# Design review: a nanobody against a Gimesia protein

The target is a nucleotide modification associated domain-containing protein from Gimesia sp.

Target sequence: MAKNGEIVKIIESGYPVMMERFSDITKEQYDLFCRKQYDYGCGNITLGGDLDNDEDRMFALTALVIRMNDKVNRLKNIIVKHRGENAVEDETYMDAFKDLSVYGVIAQLVAEKVWGK

Starting nanobody: QVQLVESGGGLVQAGGSLRLSCAASGRTESIYILGWFRQAPGKERESVAAILRSFGSKHYADSVKGRFTISRDNSKNTVYLQMNSLKPEDTAVYYCAADSLDSWNPYGPADYWGQGTQVTVSS

Folding the sequences together gives this model.
Amino acid sequence: MAKNGEIVKIIESGYPVMMERFSDITKEQYDLFCRKQYDYGCGNITLGGDLDNDEDRMFALTALVIRMNDKVNRLKNIIVKHRGENAVEDETYMDAFKDLSVYGVIAQLVAEKVWGK
Amino acid sequence: QVQLVESGGGLVQAGGSLRLSCAASGRTESIYILGWFRQAPGKERESVAAILRSFGSKHYADSVKGRFTISRDNSKNTVYLQMNSLKPEDTAVYYCAADSLDSWNPYGPADYWGQGTQVTVSS
């Protein structure tokens, strides 16, 4: 039975271009998050609250879901437009994907009670 | 290009009540959360209450739970803070704040702030 470290090496060897790009994307996301964190601080996810408190944490997660749903709706509209148009000119769907990816990580940090710690 | 205007502040004796209002105007379609912060002299600004524009979910600071109620009008562009059983420690400048779905950042300082309204609770 292969260990996780062995599985990672197998996948990286089998798909070197994809896995290198995957690694670069995660580094880029981390750097973007750090830059935004520096600019904004660990201020309020949802205009306040104590995220150690269960009710406040669920409020924050609900607010994040609303933001994520907005991004999904934007993606749906952009993708439909591209079916009949030149998609190469419109890079805004990549921004929405990047936002969703980072929001997913933020939601985990909030849910795990480590936001701002 | 959203403006927030607070009103309803003033001087009140301990145990009294005040109702604050915050009217949002301008391009408000993407505002999804509104709330109240307060700042007492020499202290950092702190969250008081917030309400989601959708679903009506609410949050309150522990220090105001049971005494303050946040609500909104039918247009969802005006929020209210009903402050009951006021104490001298509630004395502060109260700020309305709002966040937009158009901003990148779901955390950090609010996108829009009012200029504040003074609440003074005398003992």

The site spans a helical surface carrying target Phe59, Ala63, Ile66 and Arg67, a loop around target Leu47, and a patch including target Tyr40, Asp99, Tyr103 and Trp115. CDR1 and CDR2 cover the helical surface, while CDR3 reaches from target Arg67 into the patch.

Numbering is sequential along each chain, and residues belong to the binder unless marked as the target's. All structures and binding effects are computed, not measured.

## The helical surface and the CDR3 tip

Combining Ile33 to Met, Phe55 to Val and His59 to Ile yields a binder predicted to grip more firmly than the start. Met33 keeps the same partners, while Val55 largely withdraws from target Ile66. Ile59 leaves target Gly48 and Gly49 but stays against target Asp56 and Phe59, whose ring may suit a nonpolar neighbor. All three carry forward as the current lead.

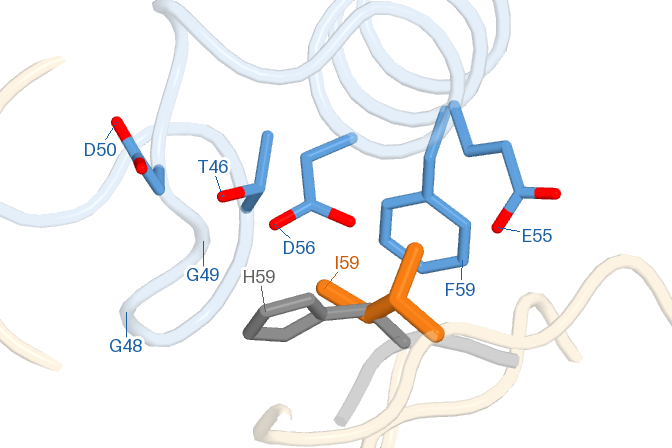
His59 to Ile near target Asp56 and Phe59, with the old side chain gray, the new orange and the target blue. Throughout, dashed lines are the polar contacts of just the one model drawn; the discussion ignores those that don't recur across predictions.

Bearing Tyr32 to Phe, Tyr107 to Arg and Gly108 to His, the binder is predicted to bind less strongly. Phe32 lacks tyrosine's hydrogen bond to target Arg67, His108 only grazes target Asn44, and the pose shifts. Arg107 loses target Ile106 and Trp115, a nonpolar surface probably unsuited to charge.

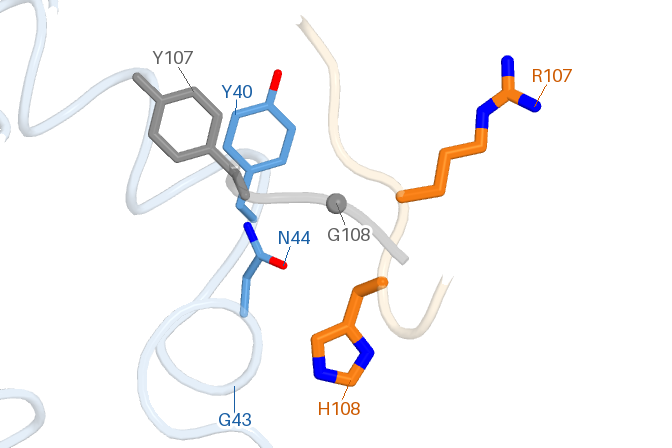
Tyr107 to Arg and Gly108 to His near target Tyr40 and Asn44, with the old binder overlaid on the new pose.

For Leu52 to Met with Tyr107 to Leu, the predicted binding outlook is negative. Met52 retains leucine's partners, while Leu107 keeps target Trp115 and trades target Ile106 for target Ile45, Ala60 and Leu64. These reasonable nonpolar contacts do not explain the decline.

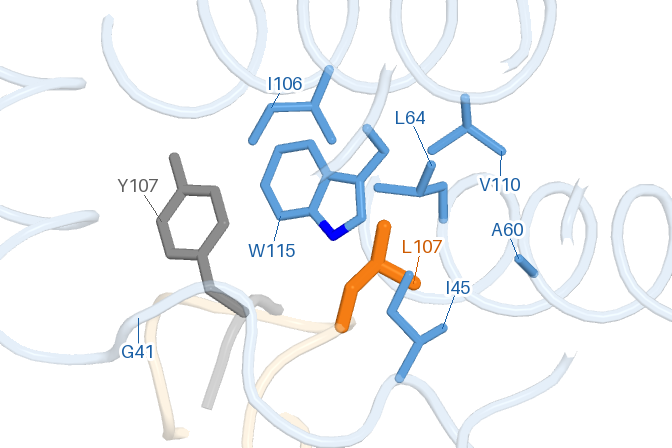
Tyr107 to Leu near target Ile45, Leu64 and Trp115.

With Leu52 to Phe and Ser57 to Asp, the mutant is modelled as binding far more weakly than the current lead. It cannot be placed reliably. Both original residues touch target Phe59, where added bulk or charge may fit poorly.

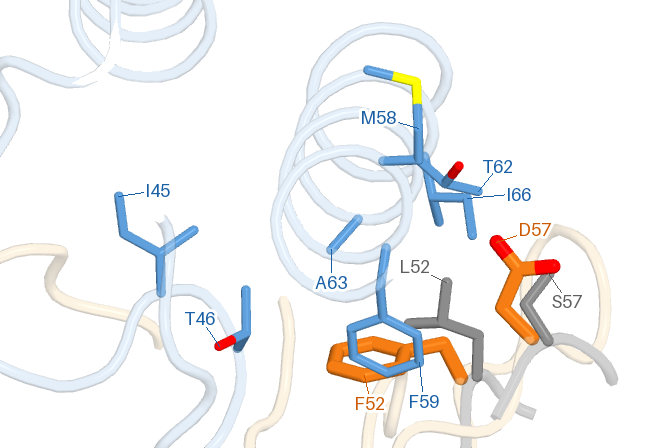
Leu52 to Phe and Ser57 to Asp, overlaid on the earlier pose near target Phe59 and Ile66.

## Around target Arg67

Probably, combining Ile59 to Val, Leu101 to Arg and Trp104 to Leu leaves binding far looser, according to the prediction. The new geometry is uncertain. Leucine cannot reproduce the Trp104 side-chain hydrogen bond to target Asp99, Arg101 could repel target Arg67, and Val59 offers target Phe59 less surface.

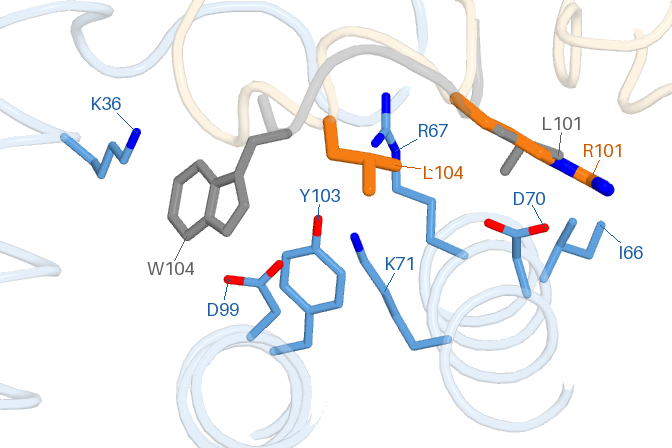
Trp104 to Leu and Leu101 to Arg, overlaid on the earlier pose near target Arg67, Asp99 and Tyr103.

With Leu101 to Gln and Pro109 to Tyr, predicted engagement fades. Tyr109 gains a hydrogen bond to the target Tyr40 backbone, but Gln101 loses target Arg67. In the shifted pose, binder Asp99 forms a salt bridge with that arginine, while Trp104 loses its hydrogen bond to target Asp99. The new polar contacts apparently fail to compensate.

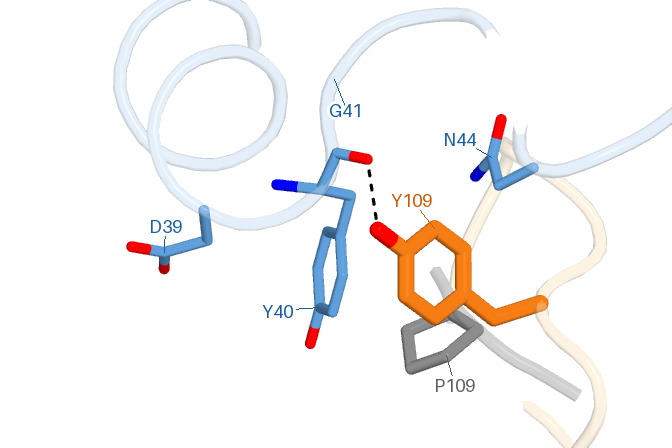
Pro109 to Tyr near target Tyr40, with the old binder overlaid on the new pose.

Pairing Tyr32 to Leu with Asp99 to Lys yields a firmer predicted grip. Leu32 keeps the nonpolar contacts with target Ala63 and Ile66 but gives up target Arg67, hydrogen bond included. Neither residue at binder position 99 touches the target steadily here, so the gain is unexplained. Both mutations join the current lead.

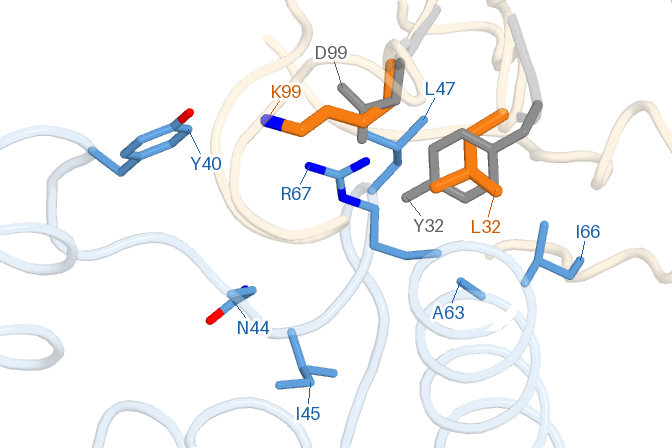
Tyr32 to Leu and Asp99 to Lys near target Leu47, Ala63, Ile66 and Arg67.

Bearing Asp102 to Gly and Ala110 to Trp, the binder is expected to bind less strongly. Gly102 forfeits a salt bridge with target Arg74, a plausible cost. Trp110 merely brushes target Asn44 and Leu47, while Met33 and Phe37 lose that leucine.

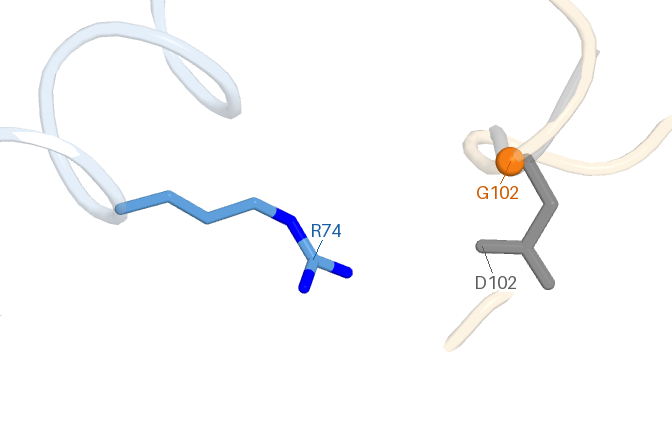
Asp102 to Gly beside target Arg74.

## The surface around target Trp115

For Ser54 to Thr, Ile59 to His and Tyr107 to Leu, the computed outlook is strongly negative. Thr54 stays peripheral, and His59 gains a hydrogen bond to target Asp56. Leu107 exchanges target Ile45 and Ile106 for target Ala60 and Leu64, and Trp104 sits less closely against target Asp99, suggesting a poorer CDR3 fit.

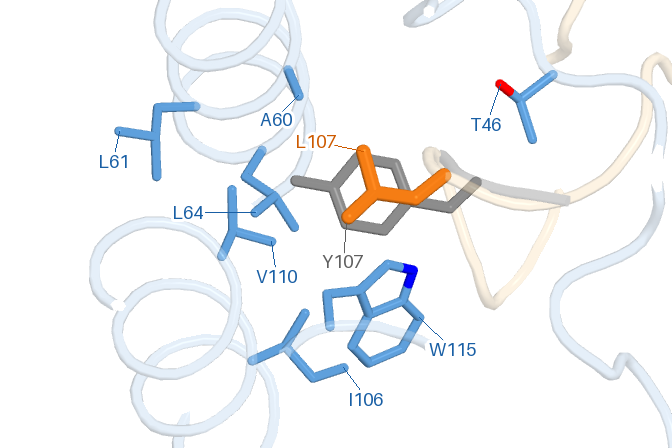
Tyr107 to Leu near target Ala60, Leu64 and Trp115.

With Leu52 to Asp, Leu101 to Arg and Tyr107 to Glu, predicted binding is far weaker than the current lead's. No dependable pose emerges. Each mutation puts charge where the lead has nonpolar contact, at target Phe59, Ile66 and Trp115 respectively, and burying those charges is probably costly.

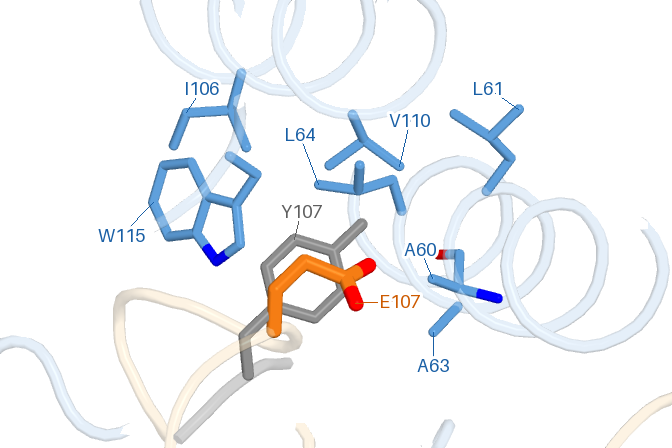
Tyr107 to Glu near target Leu64, Ile106 and Trp115.

Asp102 to Gln with Tyr107 to Val probably leaves binding looser, as modelled. Gln102 gives up the salt bridge to target Arg74 and gains a backbone hydrogen bond to target Arg67. Val107, like leucine, contacts target Ala60 and Leu64 while losing target Ile106.

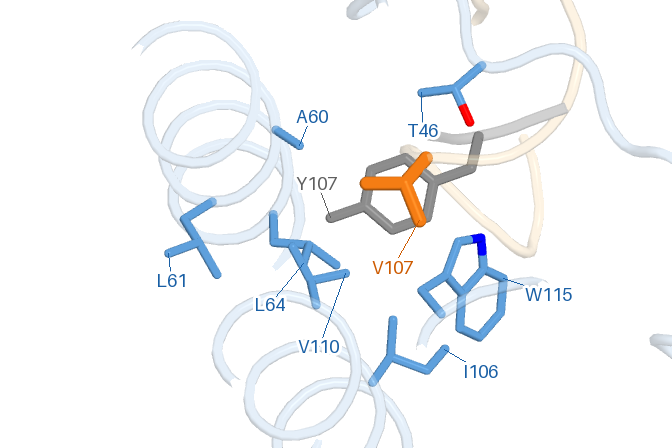
Tyr107 to Val near target Ala60, Leu64 and Trp115.

With Asn105 to Leu and Tyr107 to Ala, predicted engagement intensifies. Where Asn105 only skimmed target Tyr40, Leu105 rests against target Tyr103. Ala107 makes just glancing contacts, and Pro106 gains target Ile45. A small residue at 107 may let its neighbors settle, although neither mutation is tested alone. Both enter the current lead.

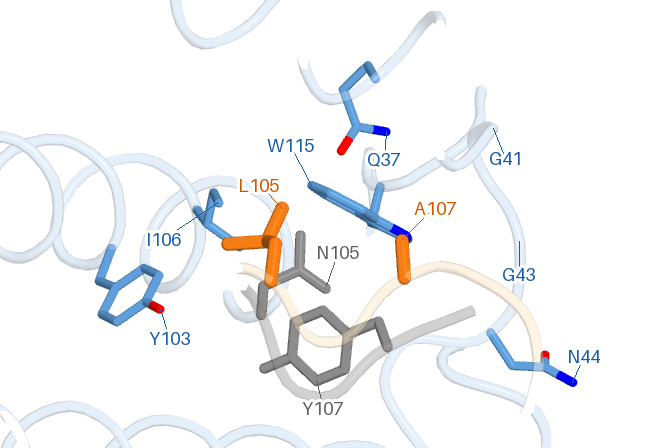
Tyr107 to Ala and Asn105 to Leu near target Tyr103, Ile106 and Trp115.

## Target Leu47 and the adjoining helix

Ala50 to Gly with Ser100 to Arg yields a much less firm predicted grip. Position 50 remains marginal, and Arg100 finds no steady partner where serine grazed target Arg67, possibly through charge repulsion. Despite gains elsewhere, Leu32 loses target Ala63, and Met33 and Lys99 lose target Thr46.

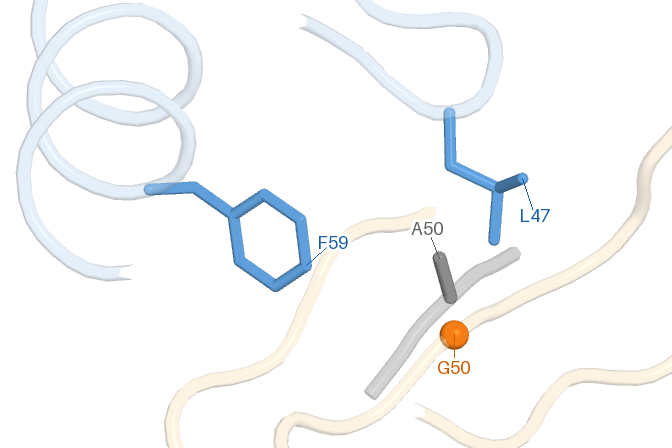
Ala50 to Gly near target Leu47 and Phe59.

Bearing Ala50 to Gly and Ala98 to Leu, the binder is predicted to bind less strongly. Both positions lose their faint contact with target Leu47, and Leu32 and Lys99 again lose target Ala63 and Thr46, respectively. The recurring glycine may weaken support for the loops, but its effect is not isolated.

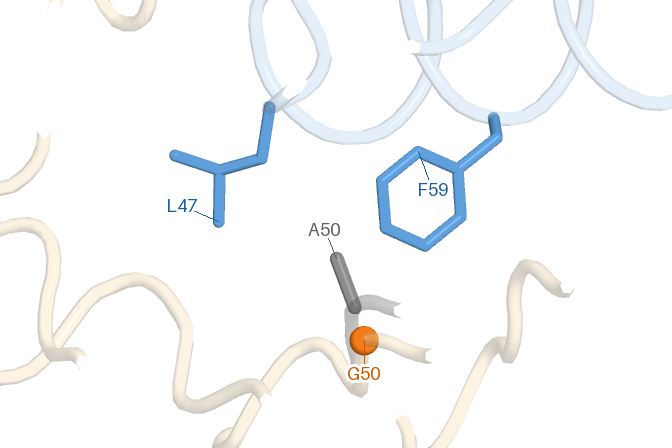
Ala50 to Gly beside target Leu47 and Phe59.

For Leu32 to Asp, Leu101 to Gly and Ala110 to Ile, the predicted outlook is strongly negative. The mutant's placement is unresolved. Ala110 is only a marginal neighbor of target Leu47, but both leucines cover target Ile66 and Arg67, so losing their hydrocarbon surface plausibly matters.

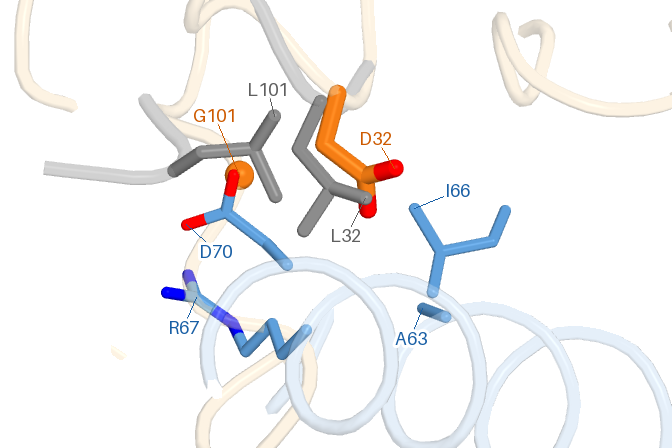
Leu32 to Asp and Leu101 to Gly, overlaid on the earlier pose near target Ile66 and Arg67.

With Ile51 to Glu and Lys58 to Tyr, computed binding is far weaker than the current lead's. Both positions hardly reach target Phe59, before or after. Lys65 gains a salt bridge with target Glu55, but Lys99 and Pro106 lose target Thr46 and Ile45. Position 51 usually faces the nanobody core, where charge could disturb the fold.

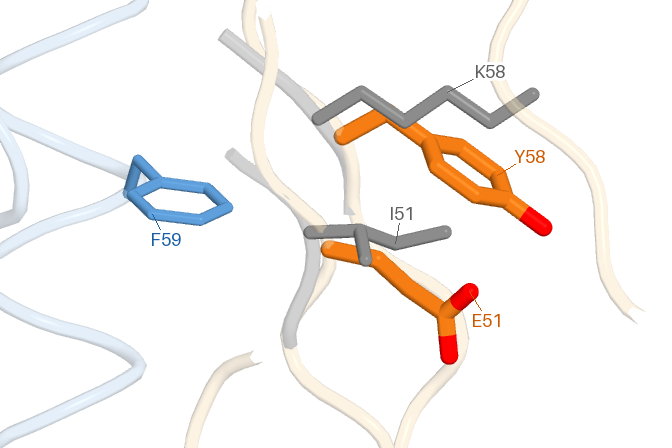
Lys58 to Tyr and Ile51 to Glu near target Phe59.

## The CDR3 turn at target Ile45

Probably, combining Lys58 to Val, Pro106 to Gln and Ala110 to Phe leaves binding far looser, as computed. Val58 stays peripheral and Phe110 meets target Leu47. Gln106 leaves target Ile45 for target Lys36 and Trp115, hydrogen bonding to target Gln37. Losing proline's rigidity, along with contacts elsewhere to target Thr46 and Phe59, may outweigh these additions.

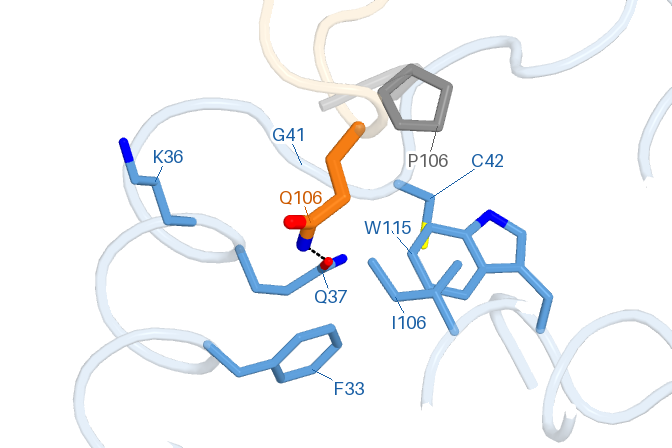
Pro106 to Gln near target Lys36, Gln37 and Trp115.

With Leu52 to Arg and Pro106 to Met, predicted engagement fades sharply. No trustworthy arrangement results. Arginine would bring charge to leucine's seat on target Phe59, Thr62 and Ala63, while methionine may loosen the turn at target Ile45.

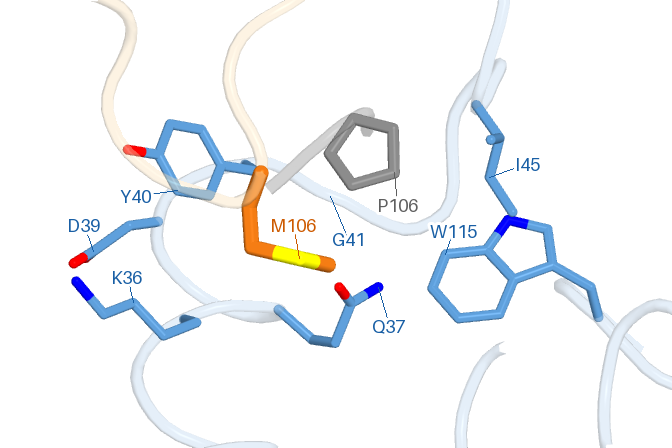
Pro106 to Met, overlaid on the earlier pose near target Tyr40, Ile45 and Trp115.

## The whole interface

Best design: QVQLVESGGGLVQAGGSLRLSCAASGRTESILMLGWFRQAPGKERESVAAILRSVGSKIYADSVKGRFTISRDNSKNTVYLQMNSLKPEDTAVYYCAAKSLDSWLPAGPADYWGQGTQVTVSS

It carries Tyr32 to Leu, Ile33 to Met, Phe55 to Val, His59 to Ile, Asp99 to Lys, Asn105 to Leu and Tyr107 to Ala. Its predicted binding is far better than the start's, with moderate confidence in the modelled interface.

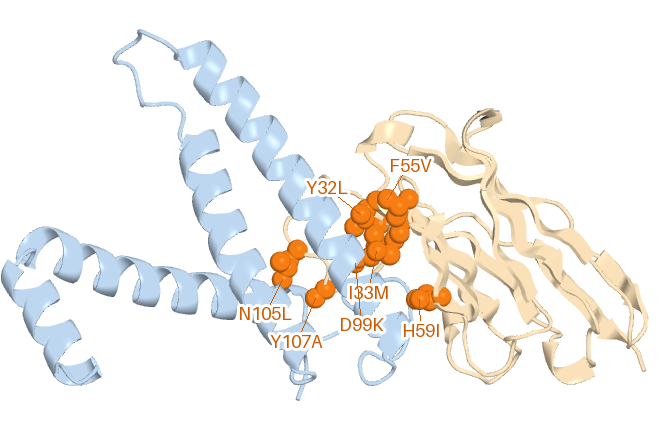
The final complex, with the target pale blue, the binder pale orange and mutated side chains as orange spheres.

Because the mutations come in groups, preferences at single positions are inferences. The predictions favor aliphatic side chains along target Phe59, Ala63 and Ile66, supplied by Leu32, Met33, Leu52, Val55, Ile59 and Leu101. In CDR3 they favor Trp104 hydrogen bonded to target Asp99 and Tyr103, Pro106 against target Ile45, and Leu105 on target Tyr103 paired with a small Ala107. They also favor retaining Ala50, Ile51 and Asp102.

They disfavor charge at binder positions 32, 51, 52, 101 and 107, bulk at 110, and new hydrogen bonds gained at the expense of the existing nonpolar fit.